# Side-chain edits at a nanobody interface with an AbiEii toxin

The target was the nucleotidyl transferase AbiEii toxin of a type IV toxin-antitoxin system from Actinomycetes.

Target sequence: MDPLHARLARLGLEAAAKYGFVLAGGYAVQAHGFLERLSDDVDLFTDVGDPTAFAEAVAAVTEAYRIAGLTVEVDRSGDVFARLSVVDEQGRDAKIEMGCDWRSRPPAFLEIGPVLHPDDAVANKVTTLFGRAAPRDYLDVHAALVSGRYSPDRLLELAAEHDDGFDQGYFAQALEAVDRWPDREYEVYGIGKEQIEAMRQGLRAWAAEILRGGGTR

Starting nanobody, numbered sequentially along the chain: QVQLVESGGGLVQAGGSLRLSCAASGRTYDIYGMGWFRQAPGKEREIVGAINLGGGRTYYADSVRGRVTISRDYAQNTVYLQMNSLKPEDTAVYYCAASTFRGSLGSREENVYDYWGQGTQVTVSS

Structure prediction before any mutation:
């Protein structure tokens, strides 16, 4: 994890844990050891949708950053979302996204602080690929697939628990689209050509297995 | 910049169905969520439903739950709103909206959405 991002995650989680905030997104996947890749943002999410508590959490996080000597701006905010820009003492910048989302499991407590449960983290990535299919989504889903921690069928079950609209046939089509992106779209995340080809082959094979299993569910 | 264009509106009898389309163009790679909103004459604009393209969840307002489905054609950057069992109270201008905010589905607020379409009229006759 980038040292500035780790510092921001530790400070943010310490300030906002009492409001139910946990580390989510790409850094949650990394914190559970699925994949090391470049990531642009620190994501802090709660499952408590109270706008007053959310506003207090944003204020607590911004104050914690200022006390630590960081320059912080709230770029955008609302009842259950905020985007922050942070600049450290050396002029390095980072973005923090704070939000609200549902989760099925209690958080995992890791050395960095509370983190989204690995089941929720991988389920979110599978449903994200199903819905968006951006290059980083393929990287994260492939990492979960080859981790040895989840069977392919278990990943499909977790996705279906998280998205009522999840359809295995359409998900297989999304997996097949891994070839739509040129290598450079994956390489920006620090992944080499051999890893990209292994990912393409693994995801295409998974798609074929889903389709051979008898269609949409 | 992202441009959103709605289509598929029109006149339909109560009990009927319509499918609205929202085609996105421009810098669509950064979109994390899309929503459908509606505004009836003299009323405030309200959410109909949303899909979090980054989180894989859908949301539907209680007034339409069970009667609408949001779906996506990822190859064409198009989001659909299928509306069934239409009622006269569904008469409104329907707007497609898109957000670059990663947590946009968790927020149902209009201000999380960065881009808006021009709207398409749906009229349900009794």
């Amino acid at each position: 994890m980038d040292p500035l991002h780790a510092r921001l995650a530790r400070l943010g989680l310490e300030a906002a844990a009492k409001y139910g905030f946990v580390l989510a997104g790409g850094y949650a996947v990394q914190a559970h050891g699925f994949l090391e890749r470049l990531s642009d943002d620190v994501d802090l999410f709660t499952d408590v949708g109270d706008p007053t508590a959310f506003a207090e959490a944003v204020a607590a996080v911004t104050e914690a950053y200022r006390i630590a000597g960081l320059t912080v701006e709230v770029d955008r905010s609302g009842d259950v979302f905020a985007r922050l820009s942070v600049v450290d003492e050396q002029g390095r910048d980072a973005k923090i996204e704070m939000g609200c989302d549902w989760r099925s499991r209690p958080p995992a407590f890791l050395e960095i602080g509370p983190v989204l449960h690995p089941d929720d983290a991988v389920a979110n990535k599978v449903t994200t690929l199903f819905g968006r299919a951006a290059p980083r989504d393929y990287l994260d889903v492939h990492a979960a697939l080859v981790s040895g921690r989840y069977s392919p069928d278990r990943l499909l079950e977790l996705a279906a628990e998280h998205d009522d609209g999840f359809d295995q046939g359409y998900f297989a089509q999304a997996l097949e689209a891994v070839d739509r992106w040129p290598d450079r779209e994956y390489e920006v995340y620090g992944i080499g050509k051999e890893q990209i080809e292994a990912m393409r082959q693994g995801l295409r094979a998974w798609a074929a297995e889903i389709l051979r299993g008898g269609g949409t569910r | 910049q992202v441009q959103l264009v709605e289509s598929g509106g029109g006149l339909v009898q109560a009990g009927g169905s319509l499918r609205l389309s929202c085609a996105a163009s421009g810098r669509t790679y950064d979109i994390y969520g899309m929503g459908w909103f509606r505004q009836a004459p003299g009323k405030e604009r309200e959410i109909v439903g949303a899909i979090n393209l980054g989180g894989g969840r859908t949301y539907y307002a209680d007034s339409v739950r069970g009667r609408v489905t949001i779906s996506r054609d990822y190859a064409q950057n198009t989001v659909y709103l299928q509306m069934n069992s239409l009622k006269p109270e569904d008469t409104a201008v329907y707007y497609c909206a898109a957000s670059t905010f990663r947590g946009s589905l968790g927020s149902r607020e209009e201000n999380v959405y960065d881009y808006w379409g021009q709207g398409t009229q749906v009229t349900v006759s009794s």

All structures and binding outcomes described here were computational predictions, and none was measured.

## CDR3 and the target's acidic residues

The first design carried R102K in CDR3, and this variant was predicted to bind the target better than the starting nanobody. Arg102 had formed a salt bridge with target Asp43 but lay near the like charge of target Arg136. Lys102 paired with both Asp41 and Asp43 of the target without that unfavorable approach, which suggested that its compact charged group suited the site better. In CDR2, the Gly54 backbone gained hydrogen bonds to target Thr127 and Thr128, while binder Leu53 loosened from target Gly131. This design became the current lead.

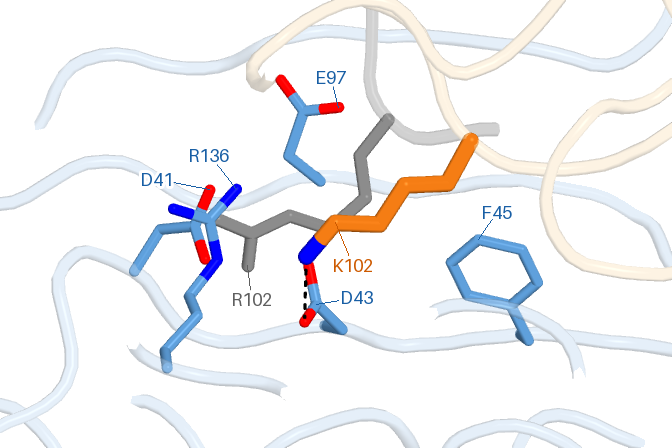
R102K, with the old side chain in gray, the new one in orange, and target Asp41, Asp43, Phe45, Glu97 and Arg136 in blue. Each close-up shows one of several predicted models, with close polar atoms joined by dashes; the text goes by what most predictions agree on, which may be fewer bonds.

Predicted binding after R108Y was on par with that of the current lead. Binder Arg108 had made no lasting contact, whereas the tyrosine hydrogen-bonded to target Asp79, and the backbone of binder Tyr113 gained a bond to target Arg76. These additions brought no evident advantage, and the edit was not kept.

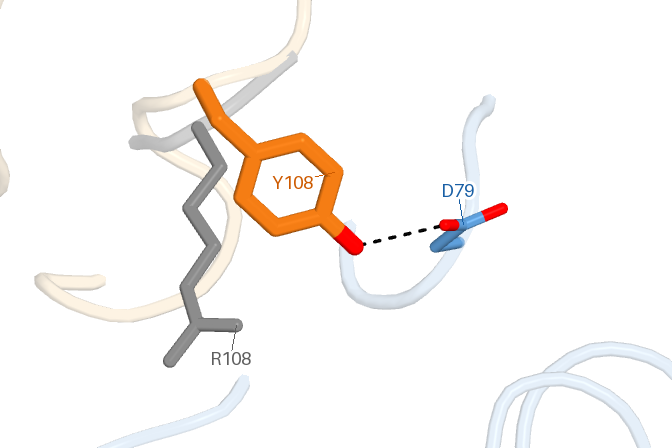
R108Y beside target Asp79.

Relative to the current lead, L105F gave an equivalent binder in the predictions. Binder Leu105 had rested against target Cys100, while the phenylalanine only grazed target Val80. The leucine contact therefore seemed dispensable, but with nothing gained, leucine stayed.

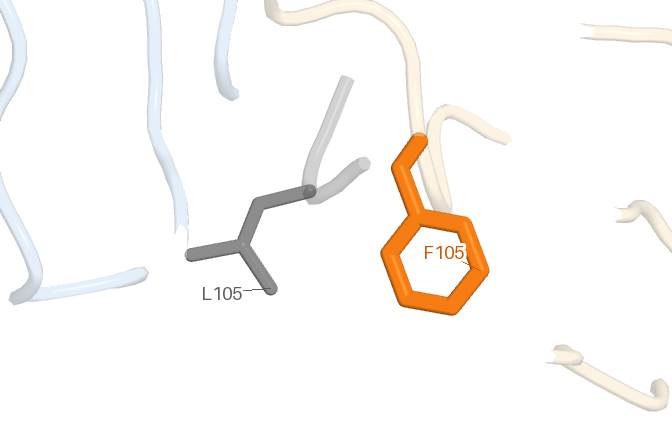
L105F, with the old binder laid onto the new pose and no target residue near enough to draw.

## CDR1 and CDR2 near target Arg132

The CDR2 edit L53I was classed as neutral for predicted affinity. Leu53 had only brushed target Thr127, Thr128 and Gly131, and isoleucine settled against target Gly131 and Arg132. This closer packing apparently counted for little, and the edit was dropped.

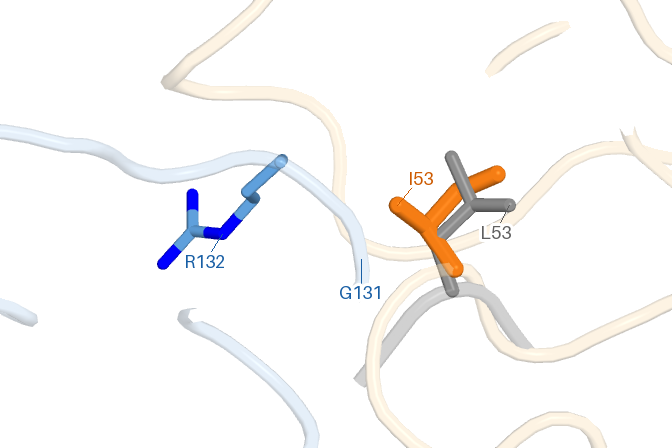
L53I with target Gly131 and Arg132.

The Y29W variant, altered in CDR1, was predicted to bind about as well as the current lead. Either ring lay against target Ala134 and Trp181, and the backbone hydrogen bond to target Arg132 persisted. The site appeared to accept a larger aromatic group without rewarding it, so Tyr29 was retained.

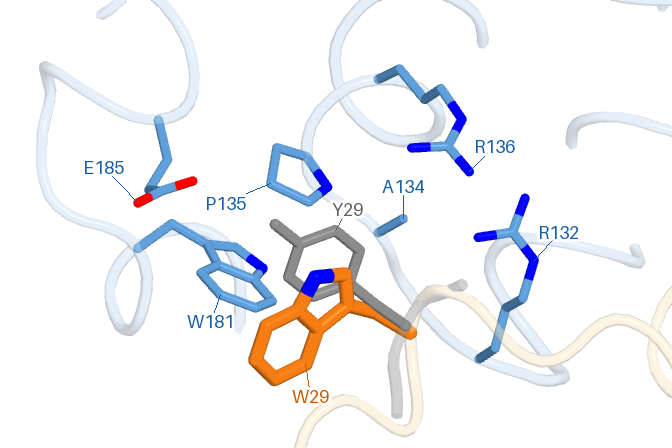
Y29W among target residues including Arg132, Ala134, Pro135 and Trp181.

## CDR3 between target Phe81 and Trp102

Modelled binding after F101W was worse than that of the current lead. Binder Phe101 had packed against target Phe81, and tryptophan kept this contact while also reaching target Gly99. However, backbone hydrogen bonds were lost from binder Thr100 to target Arg83 and from binder Gly54 to target Thr128. Accommodating the bulkier ring may have shifted the nanobody, and the edit was discarded.

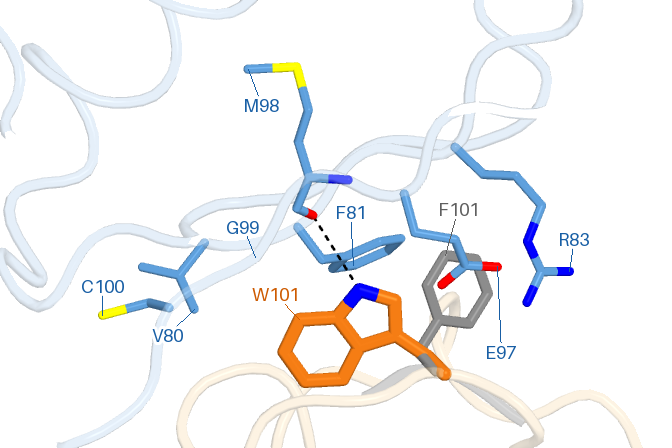
F101W with target residues including Phe81, Arg83, Glu97 and Gly99.

Compared with the current lead, S104R left the nanobody an equivalent predicted binder. Binder Ser104 had hydrogen-bonded to target Asp101. Arginine lay against that aspartate in a salt bridge, hydrogen-bonded to target Asn124 and Thr127, and made a main-chain bond with target Cys100. The same binder Gly54 and Thr100 bonds were lost as with F101W, possibly cancelling these gains, and serine was kept.

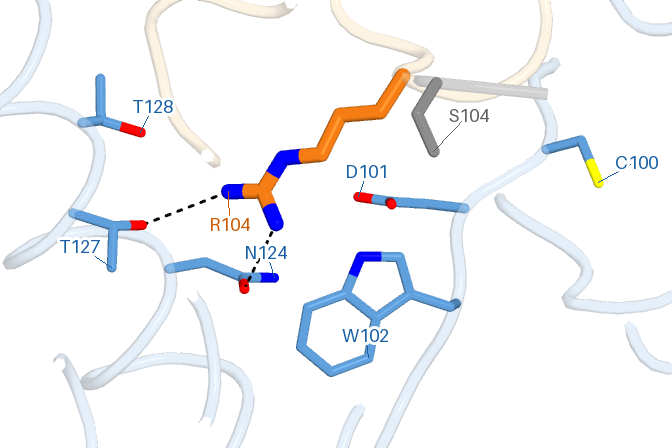
S104R with target Cys100, Asp101, Trp102, Asn124, Thr127 and Thr128.

F101K was computed to reduce affinity sharply. Where binder Phe101 had met the ring of target Phe81, the lysine variant could not be placed reliably, so its contacts could not be interpreted. A flexible cation was plausibly a poor substitute for an aromatic ring near target Arg76 and Arg83. The current lead was unchanged.

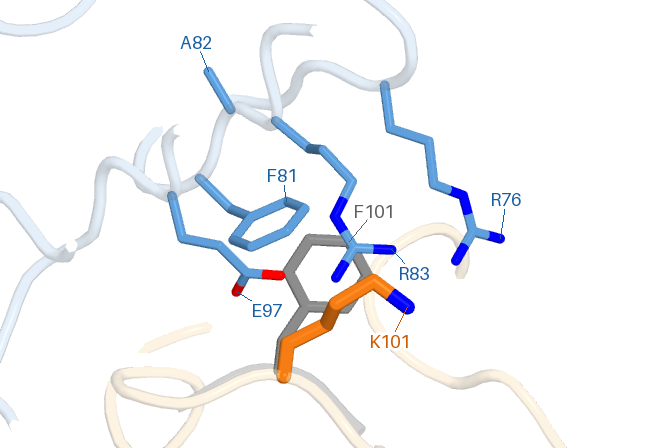
F101K with target Arg76, Phe81, Ala82, Arg83 and Glu97.

The G106Y variant was predicted to bind the target better than the current lead. Binder Gly106 had scarcely reached target Val80, whereas tyrosine lay against target Cys100 and Asp101 and hydrogen-bonded to the backbone of target Trp102. Binder Ser107 and the Arg108 backbone gained bonds to target Asp79, as did the backbone of binder Tyr113 to target Arg76. A ring with a polar tip probably filled unused space and helped seat the loop, although binder Lys102 lost its salt bridge to target Asp41 and its packing against target Asp43. G106Y joined R102K in the current lead.

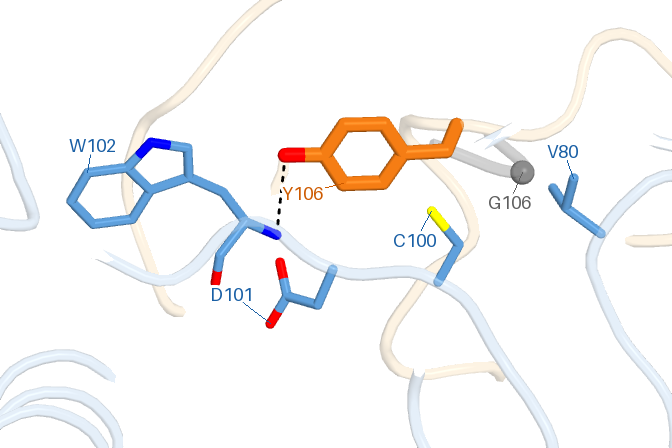
G106Y with target Val80, Cys100, Asp101 and Trp102.

When L105F was repeated on this background, expected binding was level with that of the current lead. Neither leucine nor phenylalanine held a persistent target contact. Elsewhere, binder Asn52 bonded to target Asp163 and binder Lys102 regained its packing against target Asp43, while binder Gly54 and Tyr74 lost contacts with target Thr127 and Gly131, respectively. The edit was again set aside.

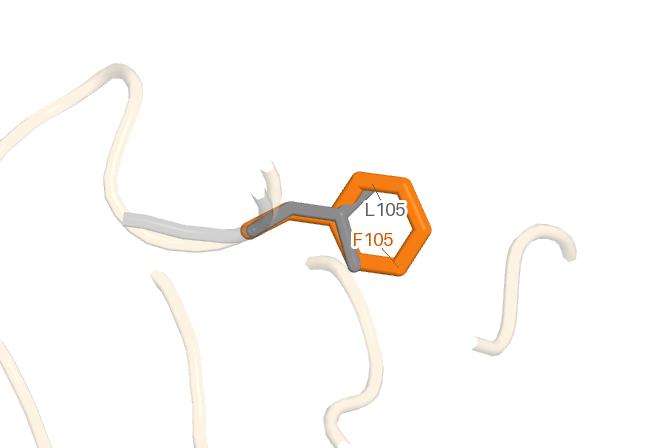
L105F, with no target residue close enough to be shown.

Relative to the current lead, S107I made the nanobody a far poorer predicted binder. Binder Ser107 had hydrogen-bonded to target Asp79 and sat against target Phe81, but isoleucine maintained neither contact, and binder Tyr106 lifted away from target Cys100 and Asp101. Framework Arg72 exchanged its bond to target Gly131 for a salt bridge with target Asp163, and binder Lys102 recovered contacts with target Asp41 and Asp43. These evidently did not make up for a bulky, nonpolar group at a small polar site, and the edit was rejected.

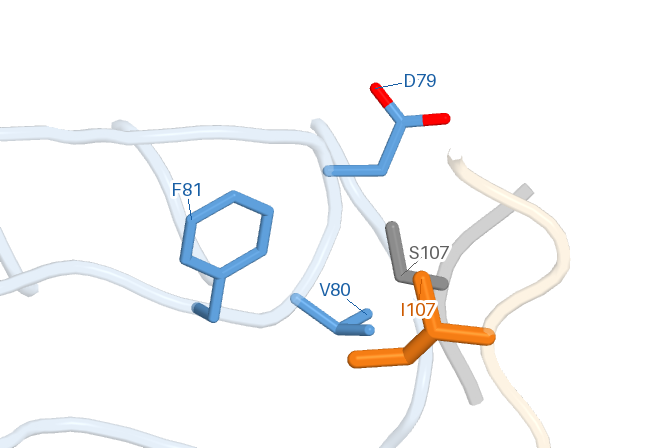
S107I with target Asp79, Val80 and Phe81.

F101V was classed as affinity-reducing in the predictions. In the current lead, binder Phe101 contacted target Arg76, Phe81 and Arg83. Valine reached only Phe81, and the backbone bond from binder Tyr113 to target Arg76 disappeared. Together with the tryptophan and lysine results, this implied that the size and flat shape of phenylalanine mattered beyond hydrophobicity. Phe101 remained.

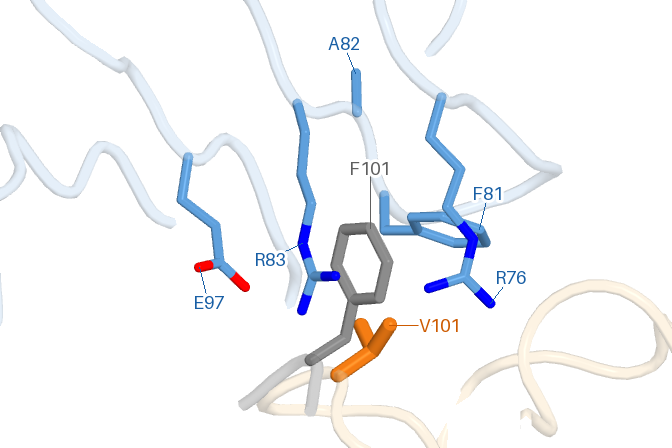
F101V with target Arg76, Phe81, Ala82, Arg83 and Glu97.

The S107T variant was expected to bind worse than the current lead. Although threonine retained a hydroxyl, it did not reproduce the serine's contacts with target Asp79 and Phe81, and binder Tyr106 lost its hold on target Cys100, Asp101 and Trp102. New contacts from binder Lys102, Ser104 and Leu105 did not compensate. Because threonine and isoleucine both branch at the beta carbon, crowding near the backbone was a likely shared cause, and serine was preserved.

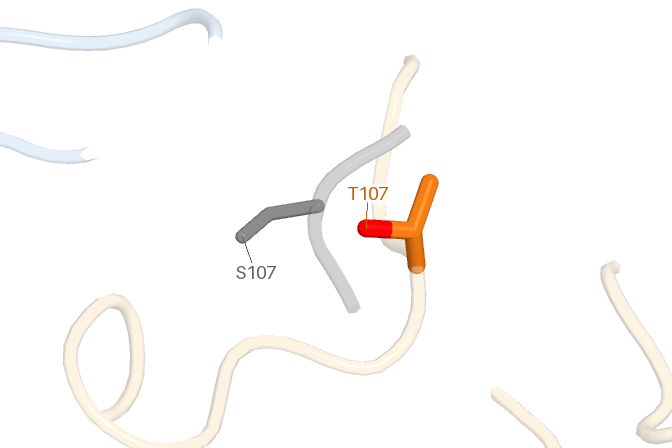
S107T, with the old binder superposed on the new pose and no target residue within drawing distance.

Computed binding after G103V was much worse than that of the current lead. Binder Gly103 had lightly touched target Phe45 and Cys100. Valine instead met target Phe81, and binder Ser104 gained a bond to the backbone of target Cys100. However, binder Tyr106 lost its contacts with target Asp101 and Trp102, and binder Ser107 its bond to target Asp79. Glycine probably provided the room or backbone freedom needed to position those residues, and it was left in place.

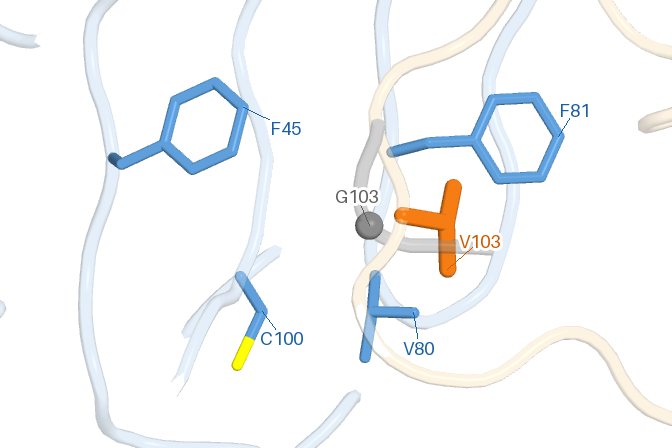
G103V with target Phe45, Val80, Phe81 and Cys100.

## CDR2 against the target helix at Thr127

Against the current lead, G54R yielded a binder of equivalent predicted strength. The backbone hydrogen bond from binder Gly54 to target Thr127 gave way to an arginine salt bridge with target Asp101 and packing against target Asn124 and Thr128. Binder Tyr106 also came to rest on target Trp102. The lost bond and the cost of ordering a long side chain may have offset these gains, and the edit was not adopted.

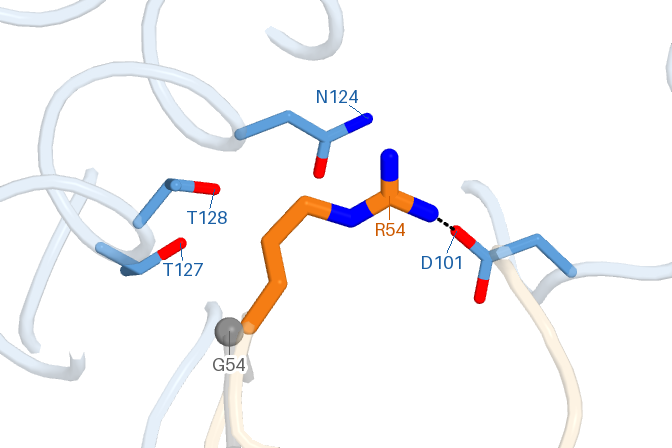
G54R with target Asp101, Asn124, Thr127 and Thr128.

## The interface as a whole

The best design combined R102K and G106Y and was predicted to bind far better than the starting nanobody, with a confidently modelled interface.

Final sequence: QVQLVESGGGLVQAGGSLRLSCAASGRTYDIYGMGWFRQAPGKEREIVGAINLGGGRTYYADSVRGRVTISRDYAQNTVYLQMNSLKPEDTAVYYCAASTFKGSLYSREENVYDYWGQGTQVTVSS

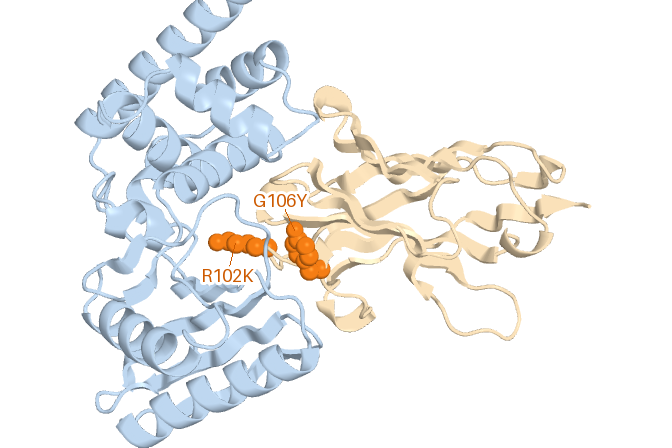
The final complex, with the target in pale blue, the binder in pale orange, and the R102K and G106Y side chains as orange spheres.

The predictions favored a CDR3 shaped to the target surface around Asp79, Phe81 and Cys100 to Trp102. In the binder, this meant phenylalanine at 101, glycine at 103, tyrosine at 106 for packing and a hydrogen bond, and a small, unbranched serine at 107. Lysine was preferred to arginine at 102, although in the final model it lay against target Phe45 with a backbone bond to target Glu97, so its earlier salt bridges may not fully explain the preference. Binder Tyr29, Tyr32, Arg57, Arg72, Tyr74, Thr100 and much of the stretch from 108 to 114 supplied further contacts, mostly untested by edits.

The predictions disfavored larger, smaller or positively charged replacements for binder Phe101, and beta-branched residues at 103 or 107. The edits tried at binder positions 29, 53, 54, 104, 105 and 108 were tolerated without benefit, even when they added a salt bridge. The models thus favored preserving the fit of binder Phe101, Tyr106 and Ser107 over adding contacts around them.